# Minibinder design against the Acinetobacter molybdopterin synthase sulfur carrier subunit

The target was the molybdopterin synthase sulfur carrier subunit from Acinetobacter.

Target sequence: MEKITVIIESYGMVKTVLPSTLKIRCAQGEDINTILDKITEEYSNSAPFLEKCACAIGEDIISRETKLYKDSTLVFLSPVAGG

Starting binder: NERFDELNKIVQFLKRIVGNAQRKFRNGVKYDKKEMLLKLQIIKDLLENIEDILKAFKKKEKDKDLKKKIQKLIDLAIKVIKAAEELLAAVAND

Here is the predicted structure of the unmutated complex.
Amino acid sequence: MEKITVIIESYGMVKTVLPSTLKIRCAQGEDINTILDKITEEYSNSAPFLEKCACAIGEDIISRETKLYKDSTLVFLSPVAGG
Amino acid sequence: NERFDELNKIVQFLKRIVGNAQRKFRNGVKYDKKEMLLKLQIIKDLLENIEDILKAFKKKEKDKDLKKKIQKLIDLAIKVIKAAEELLAAVAND
């Protein structure tokens, strides 16, 4: 299986628990849930925030069952904490 | 001002997402109702939090030109919140 690179961009509280530069390598055809699992395995403190976030690619909100076949930028949208 | 620029980037991004969702809804693009309601609520909550942050920022800011920019961004955030609320209601009734 050919690998792809997924760049993670975060907004809101989830940004505070993930590195500012985060890239996930995965096989073509893996869904967003699999990518979330990979992130949670490495950054376990992110799990409660990722559970509640919305996912976007480009200007579109996507489901977690969406499969990725090429290099992508995946955006997580979570609530912003004060300060 | 880096703080203003960061908040503006988020508001503009969320505006584009809500706009795209509105267009798809109007055009009859199929969607998962439960997922859409959750996503729109998260976006609305984000914008409401940003509105509060911007109001506090404006209150503390001394530069008149920056205060005007902050107010315009507050107004935009409120407009997008209203758009998200309208879409939430429309999706709930669909």

Every structure and binding outcome here was computed, and none was measured experimentally.

## Around the target's C-terminal segment and Tyr11

In the first trial, Asn49Tyr was predicted to make the binder hold the target less strongly. Asn49, on binder helix 2, had rested against target Val80 and hydrogen-bonded to its backbone. The variant could not be placed reliably on the target, perhaps because the bulky ring could not reproduce that close polar contact.

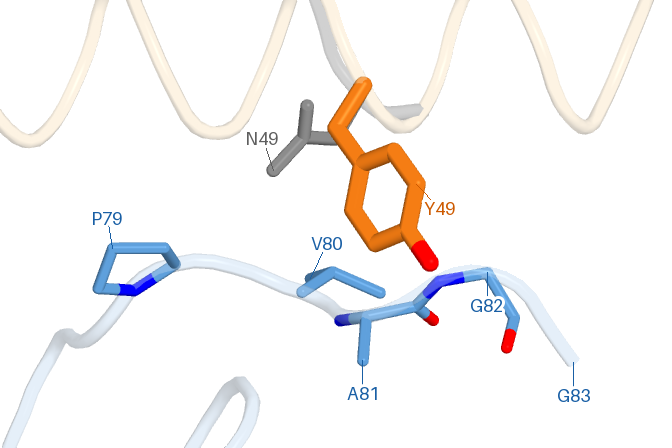
Asn49Tyr laid onto the earlier pose near target Pro79 to Gly83, with the old side chain gray, the new one orange and target residues blue. Only one of the repeated predictions is pictured each time, with dashes for its possible hydrogen bonds; the description keeps to bonds found in a majority of the models.

Relative to the starting design, Leu14Val gave an equivalent predicted binder. Leu14 on helix 1 had only grazed target Leu77, and the shorter valine made no lasting contact, so there was probably little to lose. The starting design remained the best design so far.

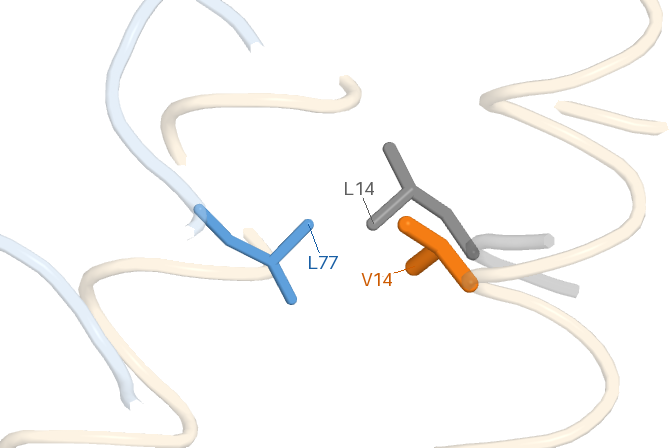
Leu14Val beside target Leu77.

With Ile10Asp, predicted binding was essentially unaffected, and the replacement was not kept. Both side chains lay against target Tyr11 from helix 1. Binder Ile42 picked up contacts with target Leu77, Ser78 and Pro79 as binder Phe13 and Leu46 gave them up. That a small charged residue served equally well suggested that isoleucine had contributed little.

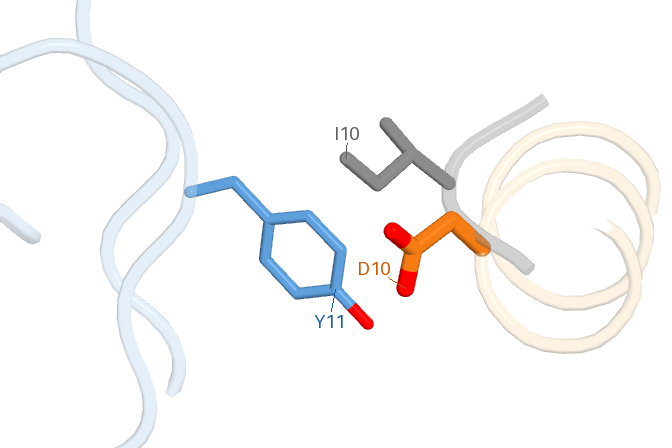
Ile10Asp beside target Tyr11.

Edited by Phe13Trp, the binder was expected to bind less strongly. Phe13 on helix 1 had nestled against the target's hydrophobic strand residues Val75 and Leu77. No dependable bound arrangement emerged with tryptophan, whose larger ring may not have fitted this patch.

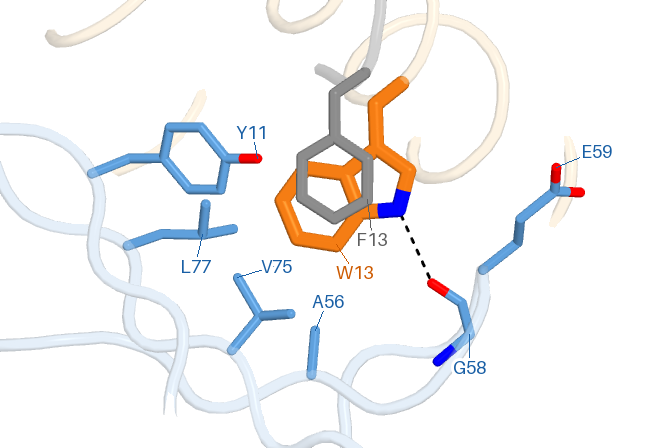
Phe13Trp among target Tyr11, Ala56, Val75 and Leu77.

## Target Ala54, Glu59 and the interface margins

Compared with the starting design, Ile42Val made an about equally good binder in the model. Ile42 on helix 2 had leaned on target Ala54, which valine scarcely reached. That small hydrophobic contact seemed dispensable, but the replacement was not carried forward.

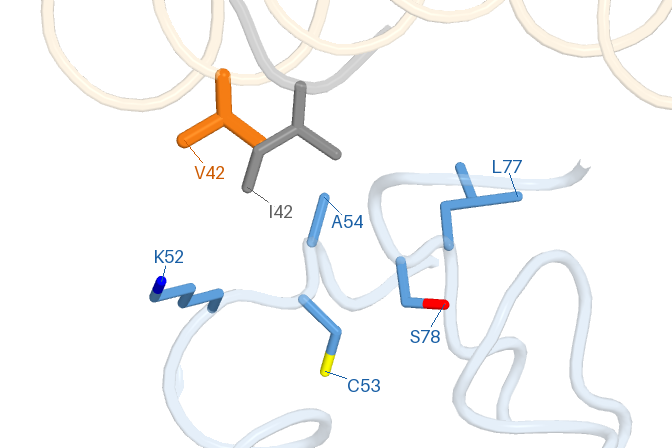
Ile42Val near target Cys53, Ala54 and Leu77.

Arg16Val left computed binding about the same and was also set aside. Valine touched target Glu59 from helix 1 as arginine had, so the positive charge appeared unnecessary. Binder Arg3 and Glu6 gained hydrogen bonds to the backbones of target Ala81 and Gly12, respectively, while binder Ile17 lost target Ile61 and binder Leu46 lost target Ser78.

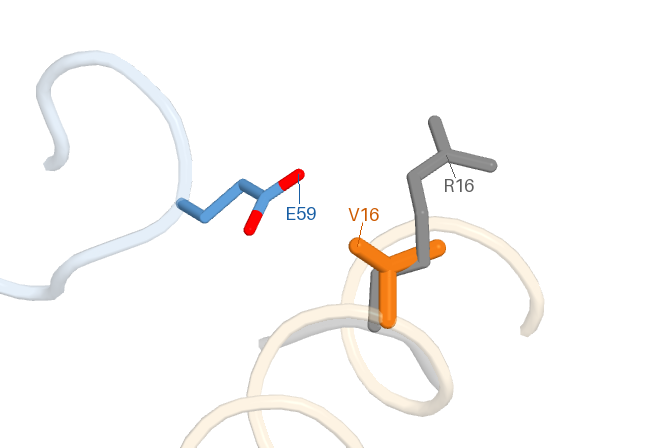
Arg16Val beside target Glu59.

With Ala56Asp, the binder was predicted to bind more strongly, and this became the best design so far. Neither residue at this helix 2 position made steady contact with the target. A salt bridge appeared elsewhere, between binder Lys39 and target Asp60, so the benefit may have been indirect.

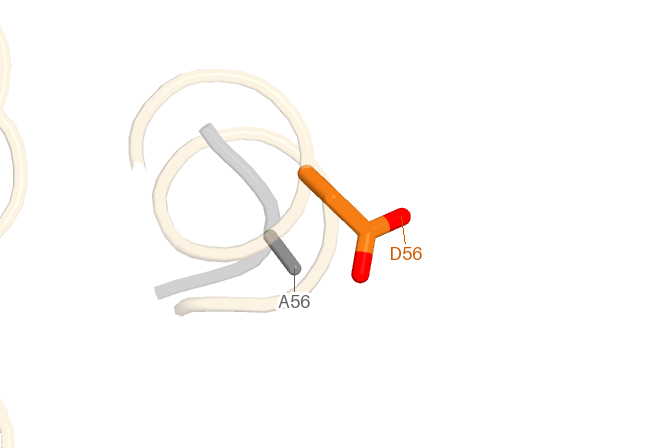
Ala56Asp on the binder, with no target residue close enough to draw.

Relative to the best design so far, Glu6Leu made a far poorer predicted binder. In that design, Glu6 on helix 1 formed a salt bridge with target Lys15. Leucine could not pair with the charge, and the variant's position on the target became uncertain, suggesting that the bridge helped anchor the helix.

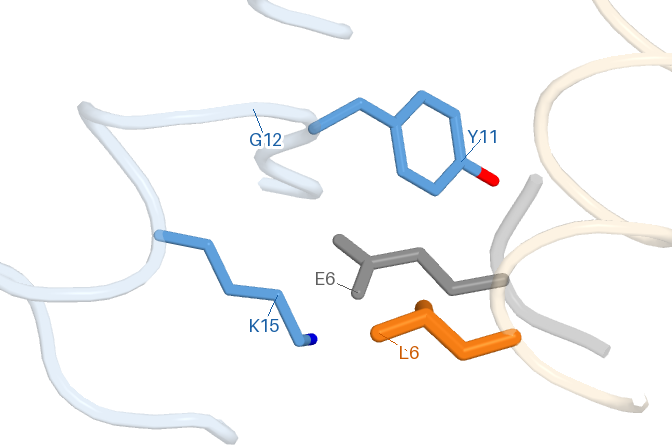
Glu6Leu near target Tyr11, Gly12 and Lys15.

The computed result for Ile42Arg was poorer binding. Isoleucine had only brushed target Ala54 and Ile61 in this design. Arginine hydrogen-bonded to the backbone of target Cys53 but brought its positive charge close to target Arg64. Binder Lys39 also lost its bridge to target Asp60. Repulsion and that loss plausibly outweighed the new contacts, which included binder Glu35 with target Ser63 and Lys39 with target Ile62.

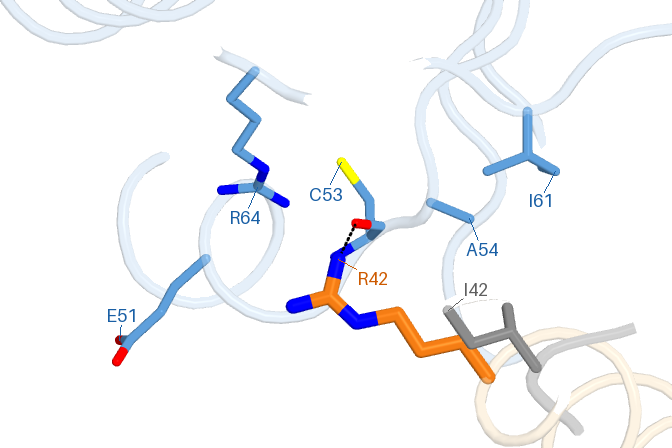
Ile42Arg among target Cys53, Ala54, Ile61 and Arg64.

Carrying Leu88Met, the binder was expected to bind more strongly, and the replacement was kept alongside Ala56Asp. Neither side chain engaged the target steadily from helix 3. Binder Lys9 gained contact with target Tyr11, while binder Lys24 lost its salt bridge to target Asp60. These shifts did not clearly explain the improvement.

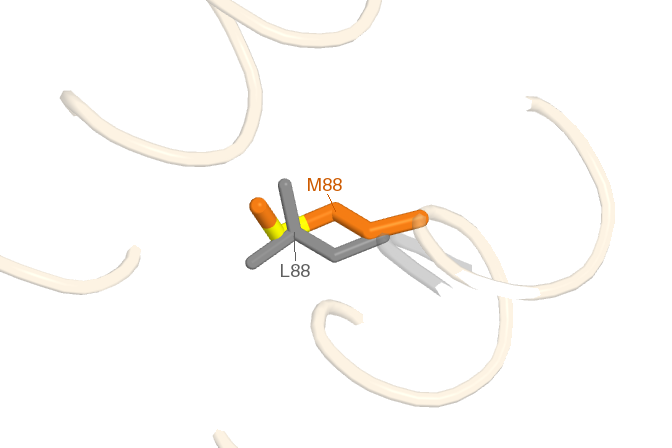
Leu88Met, with no target residue close enough to draw.

## Helix 1 against target Tyr11 and Ile61

Against the best design so far, Lys9His yielded an equivalent binder in the prediction and was not adopted. Histidine kept lysine's contact with target Tyr11 and added a hydrogen bond to it. Such bonds compete with water, which may be why this one brought no clear gain.

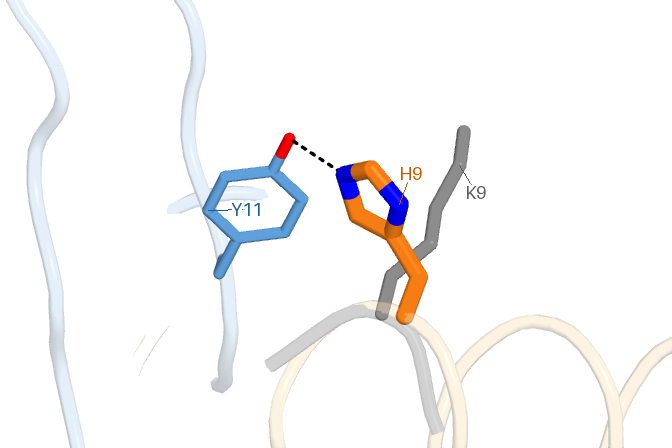
Lys9His beside target Tyr11.

For Ile10Tyr, the prediction was greatly improved binding, and it joined the two retained replacements. Isoleucine had reached only target Tyr11. Tyrosine kept that contact, extended to target Leu77 and Val80, and hydrogen-bonded to the backbone of Ser78. Its ring and hydroxyl seemed well suited to a hydrophobic patch with an accessible backbone group. Elsewhere, binder Phe13 replaced Lys9 against target Tyr11, binder Lys24 regained its bridge to target Asp60, and binder Ile53 lost touch with target Gly82.

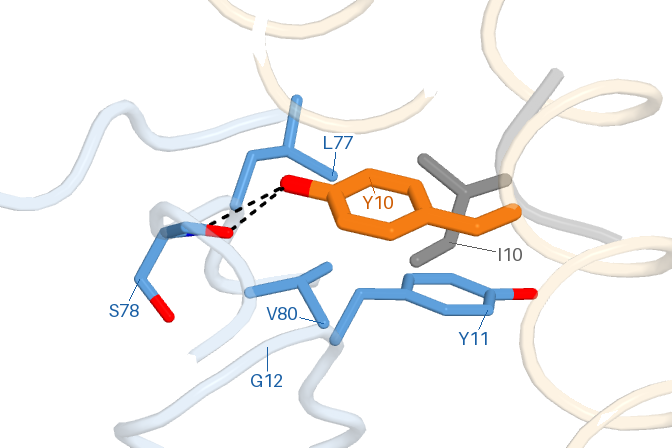
Ile10Tyr among target Tyr11, Leu77, Ser78 and Val80.

After Ile17Phe, the binder was modelled as binding less strongly. Isoleucine had sat against target Glu59 and Ile61, and phenylalanine additionally reached target Ala56 and Asp60. Wider contact did not mean a better fit, possibly because the ring crowded the acidic residues or shielded them from water.

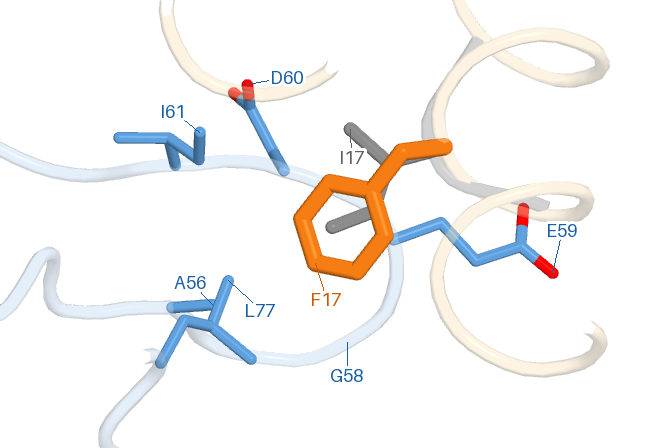
Ile17Phe near target Ala56, Glu59, Asp60 and Ile61.

## The surface from target Leu77 to Gly83

Relative to the best design so far, Ile53Ala produced a comparable predicted binder and was not retained. Ile53 on helix 2 had pressed against target Val80, whereas alanine only skimmed Val80 and Ala81. Binder Ile50 gained contact with Val80, and binder Asp56 hydrogen-bonded to the backbone of target Gly83. These gains may have offset the loss of binder Glu6's salt bridge and of the contacts from binder Ile42 and Leu46 to target Ile61 and Pro79. The bridge alone therefore might not explain the large cost of Glu6Leu.

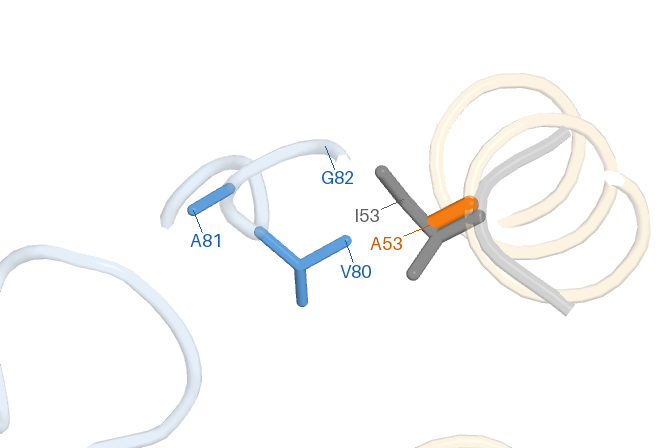
Ile53Ala near target Val80, Ala81 and Gly82.

The outcome of Tyr10Asp was far poorer predicted binding. Aspartate kept only the contact with target Tyr11, giving up Leu77, Val80 and the Ser78 hydrogen bond. The binder shifted, its Leu7 leaving target Val80 and its Phe13 leaving target Ala56 and Leu77. A new salt bridge from binder Arg16 to target Glu59 and a contact from binder Ile42 to Leu77 did not compensate. Aspartate had earlier matched isoleucine here, so the drop probably reflected the loss of tyrosine more than a penalty for charge.

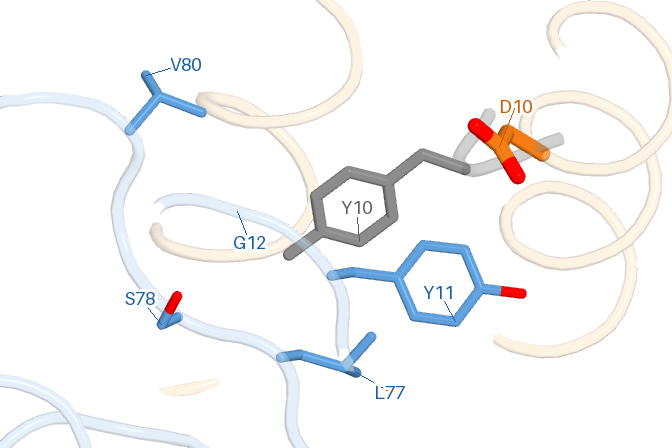
Tyr10Asp among target Tyr11, Leu77, Ser78 and Val80.

With Leu46Trp, the binder was predicted to bind less strongly. Both side chains lay across target Leu77, Ser78 and Pro79 from helix 2, and binder Ile53 regained target Gly82. The contacts did not explain the decline, though tryptophan may have been too bulky to sit comfortably.

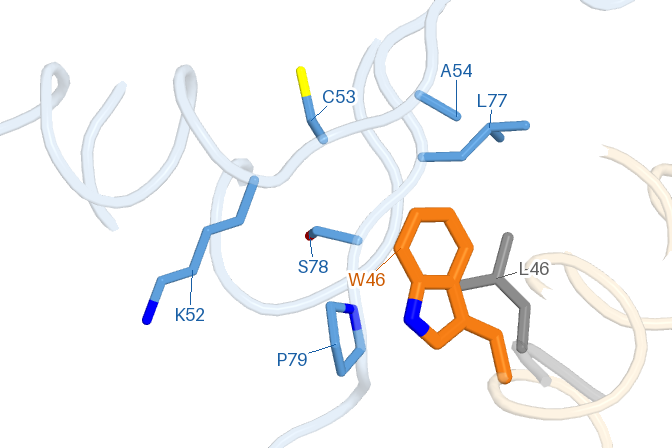
Leu46Trp near target Ala54, Leu77, Ser78 and Pro79.

## The whole interface

The best design overall carried Ile10Tyr + Ala56Asp + Leu88Met. It was predicted to bind far better than the start, with a confidently modelled interface.

Final binder: NERFDELNKYVQFLKRIVGNAQRKFRNGVKYDKKEMLLKLQIIKDLLENIEDILKDFKKKEKDKDLKKKIQKLIDLAIKVIKAAEELMAAVAND

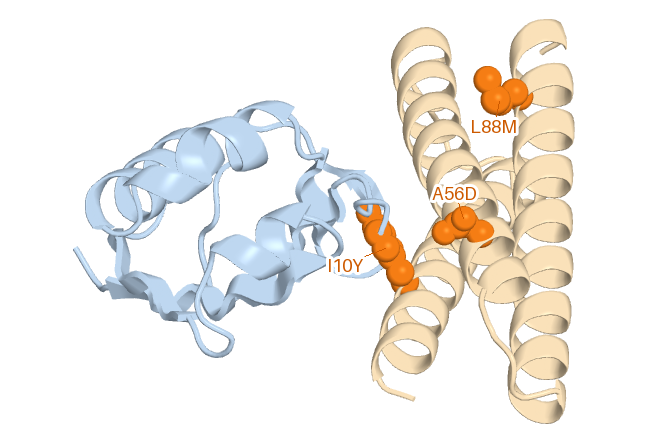
The final complex, with the target pale blue, the binder pale orange and the side chains that differ from the start as orange spheres.

The predictions favored closely fitted hydrophobic side chains around target Tyr11 and Val75 to Val80. On the binder, that meant tyrosine at position 10 for both packing and a backbone hydrogen bond, phenylalanine at 13 and leucine at 46, with a compact asparagine at 49 bonding to the target's backbone. Isoleucine was preferred at 17, beside target Ile61.

Around this core, the favored design paired binder Glu6 with target Lys15, and offered binder Asn20, Arg23 and Lys24 to target Glu59 and Asp60, although those three binder positions were never varied. Binder Asp56 and Met88 were favored without steady target contacts of their own.

Binder positions 9, 14, 16 and 53 tolerated the replacements tried, and 42 tolerated valine. The predictions argued against larger aromatic rings at 13, 17, 46 and 49, leucine at 6, giving up tyrosine at 10, and a positive charge at 42 near target Arg64.